# Editing a nanobody against a sialate O-acetylesterase domain-containing protein

The target is a sialate O-acetylesterase domain-containing protein from Pentapetalae.

Target sequence: MLSTNIISSSLYLIFLLSSHLGHTICQSRSSDKTIILLAGQSNMAGRGGVINDQWDGIVPDDCSPTSSILRLNAKHQWVVATEPLHRDIDTNHTCGVGPAMSLAHAVVRKSFGIAEVGLVPCAVGGTNISHWSRGGHLYNQLVRRAKDSLRDGGTIQALVWYQGESDTLLKQDADSYKRRLLKFYLDFRTDLQSPMLPIIQVCK

Starting nanobody, numbered sequentially along the chain: QVQLVESGGGLVQPGGRLRLSCAASGFTFDDYTMQWYRQSPGTERELVAAISGSRGLTDYGDSVKGRFTISRDNAKTTVYLEMNSLKPEDTATYYCSAGSLRGQYWGRGTQVTVSS

A model of the two together, with the target as the first chain:
């Protein structure tokens, strides 16, 4: 009974983020870019439409480029967001469509007052939670990209974490995963000086 | 009524250049992200380039980066694709698109053929 919940999980994630971000905007203090950090592994980096290491090039309508949704590229410049979002971040893998563009579409549509969403791709396929430990390469890249995303203004409103498929083969691995993940969240909030940063963990 | 009309396609030799145009009407052009897609027979459409509305931010597909340039003239409600260093792999029907949160509008396409 392991359902393929990718579509259902995406809709649930859209609902949770829209509700949370809508609450923040309803306080009417943020008119700048709403920044969403994207981290995890293959599912966050995006493999939709990738067959035999070739992306089919199909962009769904709810993932279309639009002026309200930007991407921080590998050179830390804001560009219009186009799929694959992680193509210059997860460079050792062929990237395809991921969950973040449809999420961003929903956030802009459902959250009046959000003028722009800025997506910060940081996910790398084939990684487990230990690769994200404080001081490691992936962790340091995430912190640096998060800080650099603020250069032109905006507010980091959430980290979306979609990882764990490499860490859940055994029960011992699952228990160790939870402890390491909570430490990662604490360390990241500390190093971003954002103790209340919402972190949205996508579960399978 | 939304209209997107592409022009400027044709036959060109490898290494050559073309400039595609897309004249738009029936919507507030400055508010839309304009895009070029292409499709070869037997394949799905692929994104070639995109340019945002009033800010003019761009992005490109990897296969065309450095060779193609998207631009827009908001006064003429027209988007352009300057295509340099053309290769046989660039042979396709090229489609203009206008993107919004509600979906996309599409032109009828213009054929580009790169052949010796």
């Amino acid at each position: 009974m392991l359902s393929t919940n990718i579509i259902s999980s995406s809709l649930y994630l859209i609902f949770l983020l829209s509700s949370h971000l809508g609450h923040t905007i309803c306080q009417s203090r943020s008119s700048d870019k709403t920044i969403i950090l994207l981290a995890g592994q293959s599912n966050m980096a995006g493999r939709g439409g990738v067959i035999n290491d070739q992306w089919d090039g199909i962009v769904p309508d709810d993932c279309s480029p639009t002026s309200s949704i930007l991407r921080l590229n590998a050179k830390h410049q804001w560009v219009v967001a186009t799929e694959p979002l992680h193509r210059d971040i997860d460079t050792n893998h062929t990237c395809g469509v991921g969950p973040a563009m449809s999420l961003a579409h929903a956030v802009v549509r459902k959250s009046f007052g959000i003028a722009e969403v800025g997506l910060v791709p940081c996910a790398v396929g084939g990684t487990n939670i230990s690769h994200w430990s404080r001081g490691g390469h992936l962790y340091n890249q995430l912190v640096r990209r998060a800080k650099d995303s603020l250069r032109d203004g905006g507010t980091i409103q959430a980290l979306v974490w979609y990882q764990g498929e490499s860490d859940t083969l055994l029960k011992q691995d699952a228990d160790s995963y939870k402890r390491r993940l909570l430490k990662f969240y604490l360390d990241f909030r500390t190093d971003l000086q954002s103790p209340m940063l919402p972190i949205i963990q996508v579960c399978k | 009524q939304v209209q997107l009309v592409e022009s400027g396609g044709g036959l060109v030799q490898p290494g050559g250049r073309l400039r595609l145009s897309c004249a738009a009407s029936g919507f507030t052009f400055d508010d839309y992200t304009m895009q070029w897609y292409r499709q070869s027979p037997g394949t799905e459409r692929e994104l070639v380039a995109a340019i945002s509305g009033s800010r003019g931010l761009t992005d490109y597909g990897d296969s065309v980066k450095g060779r193609f340039t998207i631009s827009r003239d908001n006064a003429k409600t027209t988007v352009y694709l300057e295509m340099n260093s053309l290769k046989p792999e660039d042979t396709a029907t090229y489609y203009c698109s206008a993107g919004s949160l509600r979906g996309q509008y599409w032109g009828r396409g213009t054929q580009v053929t790169v052949s010796s």

All structures and effects on binding described here are computed, not measured.

## CDR3 and the target's Ser64–Thr66 loop

The first trial makes two edits in the binder's CDR3, G99S and S100D. Gly99 only grazes the target's Pro65, and Ser100 sits loosely beside its Ser64, Thr66 and His105. Does the pair weaken or strengthen the predicted association?

It strengthens it, and the variant becomes the running best. Ser99 rests against Pro65 and hydrogen-bonds to its backbone, while the backbone of Asp100 bonds to Ser64. The binder's Gln104 loses its contact with Ser64. The new bonds probably anchor CDR3 to this loop, though neither edit can be credited alone.

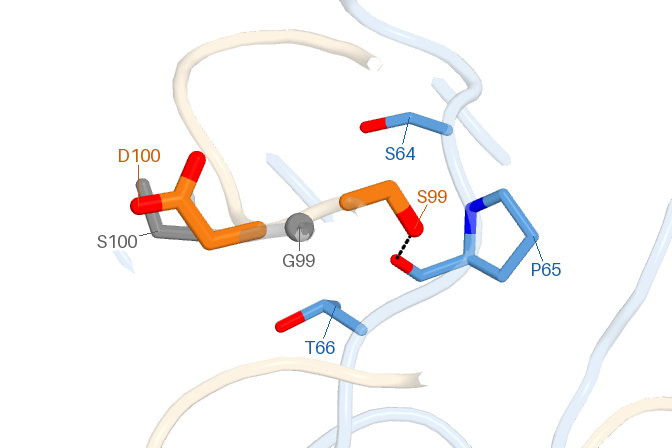
G99S and S100D beside the target's Ser64, Pro65 and Thr66, with old side chains gray, new ones orange and target residues blue. Dashes in these pictures mark polar contacts in a single prediction; a bond that most other predictions lack is treated as absent in the text.

## CDR2 and the target's strands

Next come S52P and T58K in CDR2. Ser52 lies against the target's Ser67 and Val80, and Thr58 shares a backbone-to-backbone hydrogen bond with Val80. Is predicted binding up, down or flat?

Down, by a lot, so both edits are dropped. Pro52 keeps the serine's contacts, but Lys58 merely brushes Val79, and the bond to Val80 passes to the binder's Leu57. That suggests CDR2 has slipped along the target strand, perhaps because proline restricts its backbone.

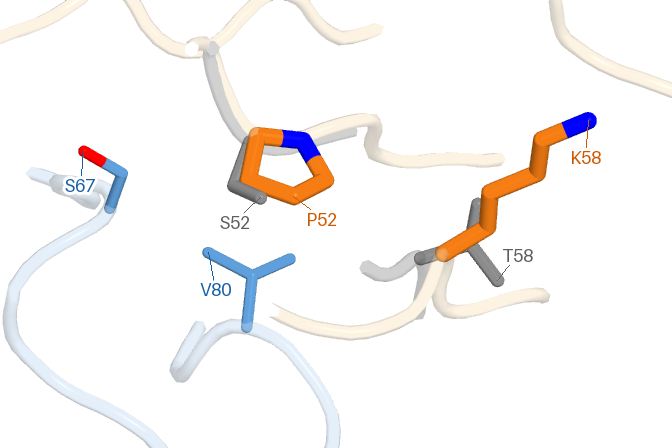
S52P and T58K with the target's Ser67 and Val80.

L57Y changes a CDR2 leucine that leans on the target's Leu70. Is predicted binding preserved?

It is preserved and improved, and Tyr57 joins the running best. The tyrosine keeps Leu70 and also reaches the target's Trp78. A broad aromatic ring likely covers this hydrophobic patch more fully than leucine can.

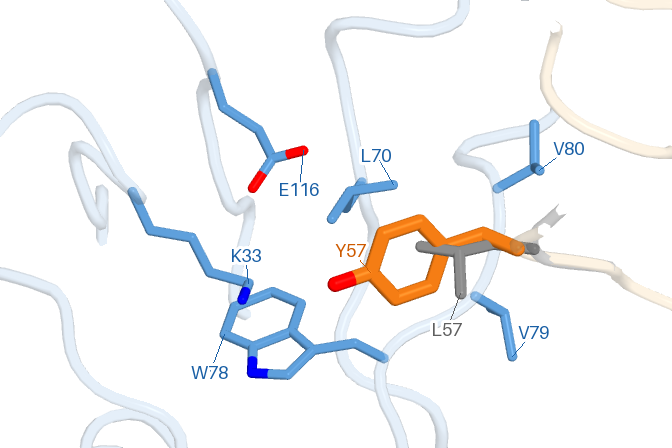
L57Y among the target's Leu70, Trp78, Val79 and Val80, with Lys33 and Glu116.

R55V and D59G replace two charged CDR2 residues. Arg55 forms a salt bridge with the target's Glu116. Asp59 forms salt bridges with its Arg71 and Arg87, hydrogen-bonds to Thr82 and touches Val79. What does the pair do to predicted affinity?

It lowers it sharply, and the running best stands. The variant has no reliable bound structure. Neither valine nor glycine can form a salt bridge, so lost charge pairing is the likely cause, although the share of each edit is unknown.

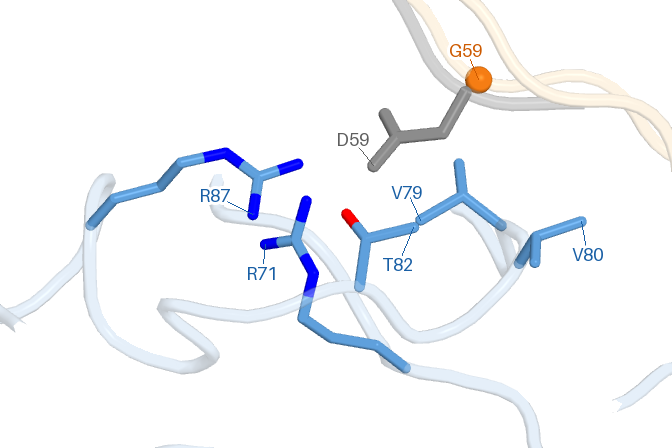
D59G, laid onto the earlier design's pose, with the target's Arg71, Val79, Val80, Thr82 and Arg87.

## CDR3 between the target's loop and helix

Q104V alters a CDR3 glutamine that, in the running best as now modelled, rests on the target's Ser64. Is the binder predicted to bind better?

No, about the same, and Gln104 stays. Valine makes only glancing contact with the target's Asp61 and Ser64, and a few contacts elsewhere fade. This position appears to contribute little.

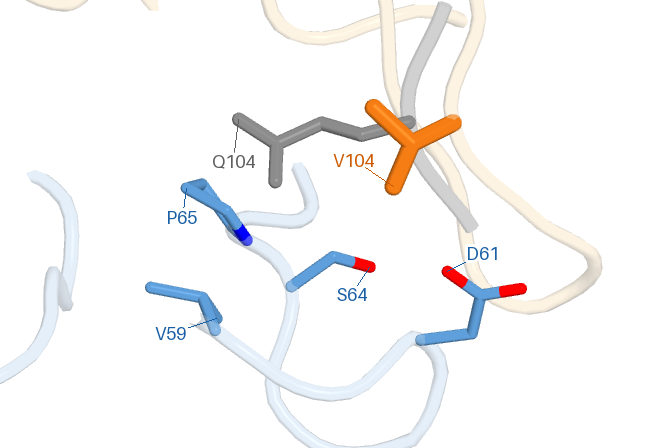
Q104V near the target's Val59, Asp61, Ser64 and Pro65.

The next trial combines S99Y and R102I in CDR3. Ser99 sits on the target's Pro65 and bonds to its backbone, while Arg102 hardly meets its Asp61. Does the variant lose predicted affinity?

Yes, a great deal, and it is set aside. It cannot be placed on the target with confidence. A tyrosine may be too large for the space that serine fills beside Pro65, but the loss of the arginine could also matter.

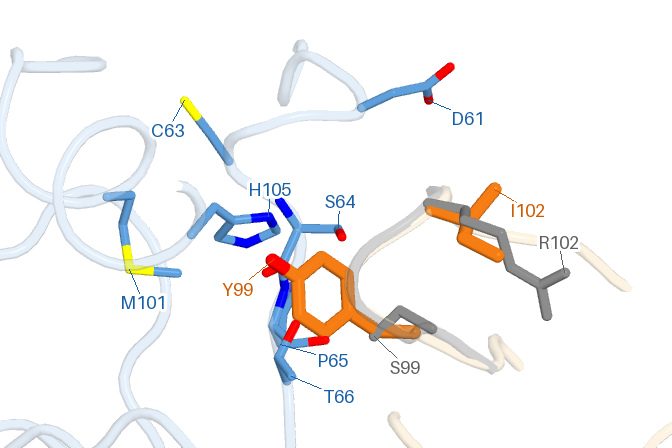
S99Y and R102I, laid onto the earlier design's pose, near the target's Asp61, Ser64, Pro65, Thr66 and His105.

L101H and R102Y change neighboring CDR3 residues. Leu101 nestles against the target's Thr66 and the helix residues His105 and Val108, and its backbone bonds to His105. Arg102 just skims the target's Asp61. Do these edits weaken or strengthen the modelled association?

They weaken it greatly, and neither is kept. Yet His101 retains the leucine's neighbors, adds the target's Ile69 and hydrogen-bonds to Ser68, His105 and Arg109, while Tyr102 lies against Arg109. The contacts do not explain the drop. One possibility is that a polar ring is costly to bury where leucine sat.

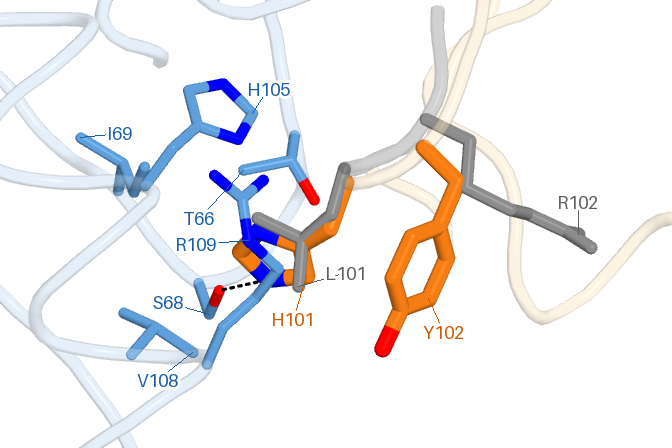
L101H and R102Y with the target's Thr66, Ser68, Ile69, His105, Val108 and Arg109.

## The CDR2 turn and the CDR3 tip

S54R places an arginine at a CDR2 position where serine has no lasting contact with the target. Does computed binding go up, go down or stay flat?

It stays flat, and the edit is not adopted here. Arg54 finds no steady partner either, so it probably faces solvent. Nearby, the binder's Ser52 and Tyr57 pick up the target's Val80 while its Ala50 lets go.

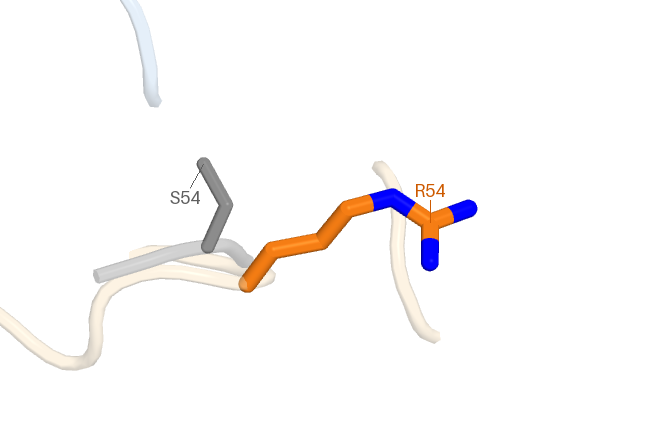
S54R, with no target residue close enough to be drawn.

G53H and G103N replace two binder glycines. The backbone of Gly53, in CDR2, hydrogen-bonds to the target's Ser67, and Gly103, in CDR3, lies at the fringe of its Asp61 and Ser64. Does predicted binding survive?

No, it is heavily reduced, and both glycines stay. No dependable complex emerges. Glycine fits tight spaces and allows backbone angles that other residues resist, so either replacement might distort its loop.

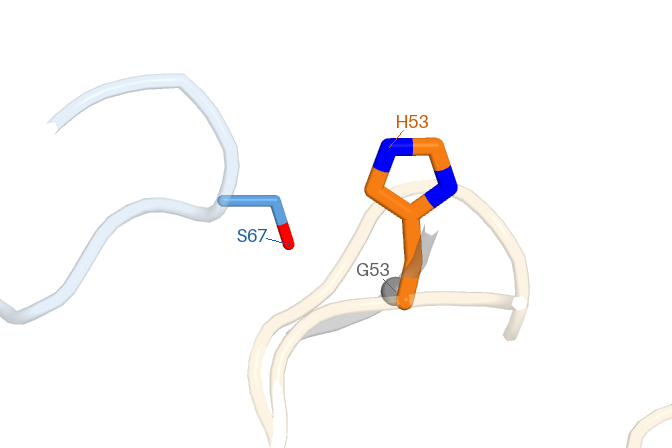
G53H, laid onto the earlier design's pose, beside the target's Ser67.

G53H is now paired with L101W. Gly53 supplies the backbone bond to the target's Ser67, and Leu101 fits against its Thr66, His105 and Val108. What happens to expected affinity?

It falls steeply, again without a trustworthy bound structure, and the running best is unchanged. Both variants containing His53 behave this way, which casts suspicion on it without isolating it. Tryptophan may also crowd the target's helix.

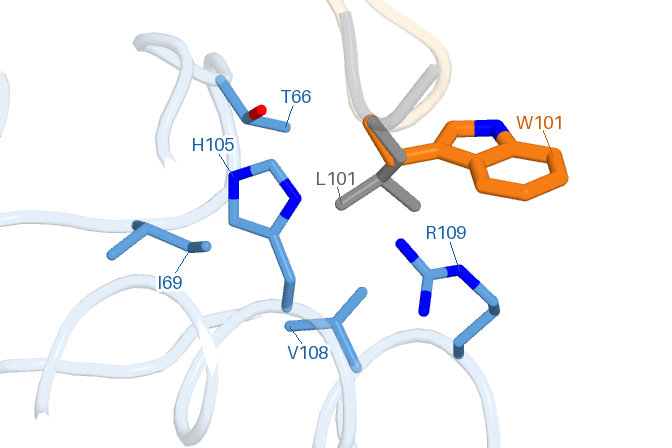
L101W, laid onto the earlier design's pose, against the target's Thr66, Ile69, His105, Val108 and Arg109.

## Backbone and side-chain contacts on the strand, loop and helix

T58Q changes the CDR2 threonine whose backbone pairs with that of the target's Val80. Does the binder bind better in the prediction?

No, much the same, so Thr58 remains. Gln58 makes the same bond, as one might expect of a contact that uses no side chain. The earlier T58K variant lost this bond, but it also carried Pro52, so lysine need not have been the cause.

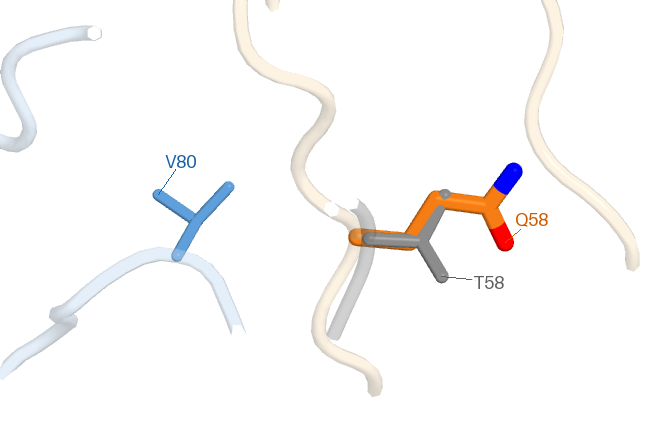
T58Q beside the target's Val80.

D100T and L101G act on the middle of CDR3. The backbone of Asp100 bonds to the target's Ser64, and Leu101 covers its Thr66, His105 and Val108. Is any predicted affinity lost?

Yes, the loss is large, and the edits are discarded. Thr100 bonds through its backbone to Thr66, and Gly101 takes over the bond to Ser64. Position 101 no longer holds the helix, and the binder's Ser99 stops packing against Pro65. CDR3 seems to shift, plausibly for want of the leucine side chain.

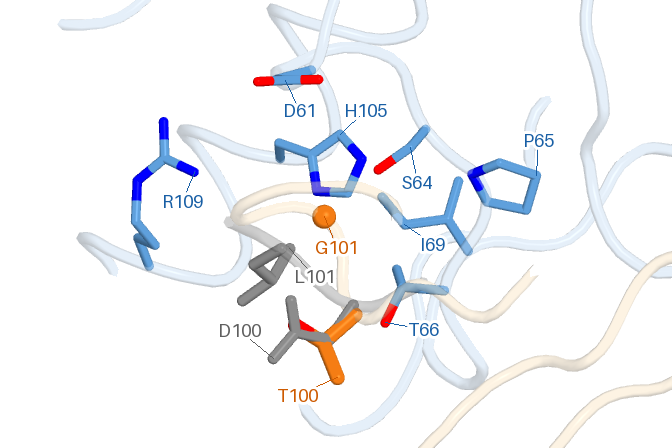
D100T and L101G near the target's Asp61, Ser64, Pro65, Thr66, His105 and Arg109.

I51F and D59F bring two phenylalanines into CDR2. Ile51 scarcely reaches the target's Val80, whereas Asp59 pairs with its Arg71 and Arg87 and bonds to Thr82. Is the predicted association weaker or stronger?

Far weaker, with no credible placement on the target, so neither edit goes forward. Like glycine before it, phenylalanine at 59 offers the two arginines no countercharge. That is a likely cause in both variants, though Phe51 could separately disturb the nanobody's own packing.

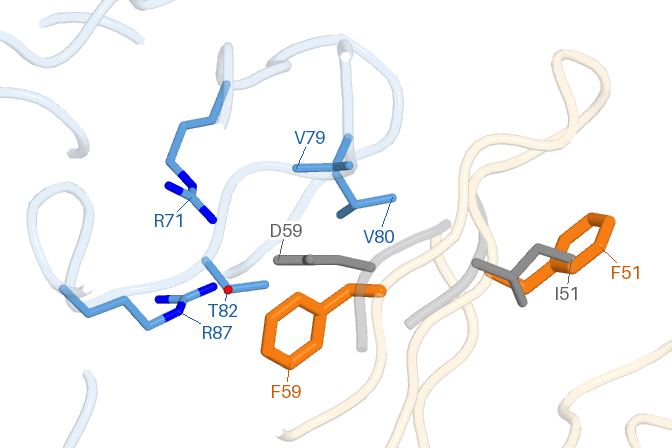
I51F and D59F, laid onto the earlier design's pose, with the target's Arg71, Val79, Val80, Thr82 and Arg87.

## CDR1 and the flanking hydrophobic patches

T33V, in CDR1, comes together with a repeat of S54R. Thr33 lies on the target's Pro65 and Thr66 and hydrogen-bonds to Ser67, while Ser54 has no stable partner. Up, down or flat for predicted binding?

Up, and both edits enter the running best. Val33 gives up the hydrogen bonds but nestles against Pro65, Thr66, Ser67 and Val80. The binder's Leu101 gains contact with Arg109, and its Asp59 loses the bond to Thr82. Arg54 still makes no steady contact and did little alone, so valine probably supplies the gain. It has threonine's shape with a methyl in place of the hydroxyl, which should suit the nonpolar Pro65 and Val80.

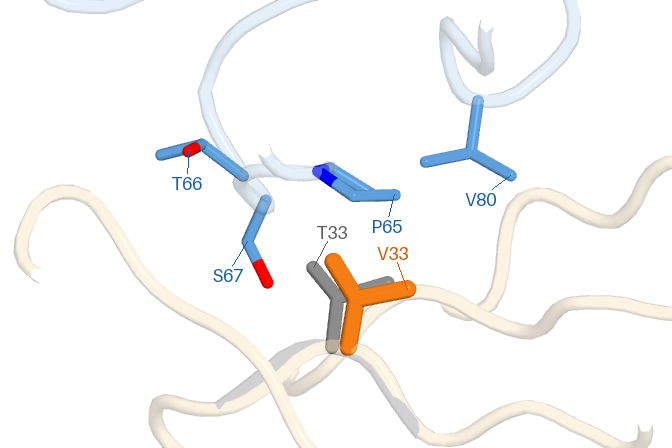
T33V with the target's Pro65, Thr66, Ser67 and Val80.

Y57W and L101A resize two binder side chains. Tyr57 spans the target's Leu70, Trp78 and Val80, and Leu101 now meets its Thr66, His105, Val108 and Arg109. Is modelled binding preserved?

No, it is much reduced, and the running best holds. Trp57 keeps all three of the tyrosine's partners, but Ala101 makes only faint contacts and loses the backbone bonds to His105 and Arg109. This points to the missing leucine, although tryptophan is never tested alone.

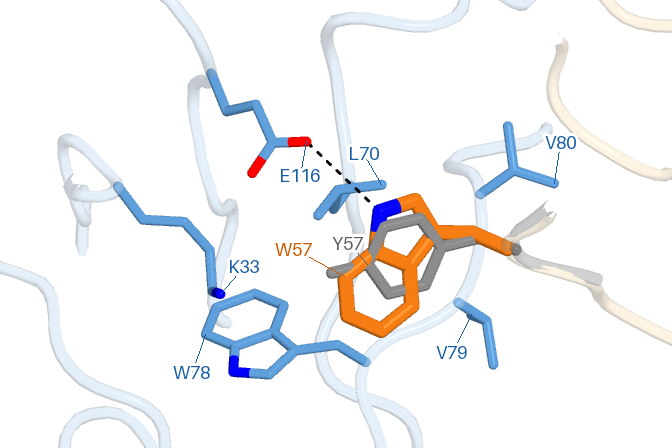
Y57W among the target's Leu70, Trp78, Val79 and Val80, with Lys33 and Glu116.

## The whole interface

The best design overall carries T33V, S54R, L57Y, G99S and S100D. It is predicted to bind far better than the starting nanobody, with a confidently modelled interface.

Final sequence: QVQLVESGGGLVQPGGRLRLSCAASGFTFDDYVMQWYRQSPGTERELVAAISGRRGYTDYGDSVKGRFTISRDNAKTTVYLEMNSLKPEDTATYYCSASDLRGQYWGRGTQVTVSS

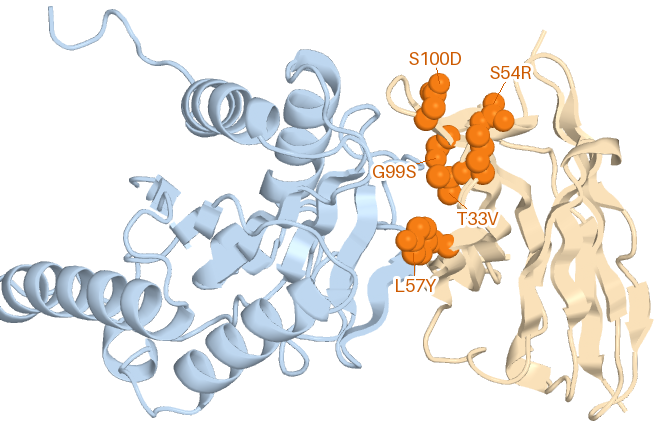
The final complex, with the target pale blue, the binder pale orange and side chains that differ from the start shown as orange spheres.

The predictions favor three nonpolar anchors on the binder: an aromatic ring at 57 over the target's Leu70, Trp78 and Val80, a compact valine at 33 between its Pro65 and Val80, and leucine at 101 against its His105, Val108 and Arg109. Every variant that replaces Leu101, whether with a smaller, larger or more polar residue, fares much worse, though each carries a second edit.

They also favor matched charges, with the binder's Asp59 facing the target's Arg71 and Arg87, and its Arg55 facing Glu116. The target's Ser64–Ser67 loop appears to suit close hydrogen bonds from the binder's Ser99 and from the backbones of Asp100 and Gly53. Binder positions 54, 58 and 104 tolerate the single edits tried, provided, it seems, that 58 keeps its backbone bond to the target's Val80.

On the evidence of paired edits, the changes to avoid are removing the charge at 59, adding bulk at 53 or 99, putting proline at 52 and giving up the leucine at 101.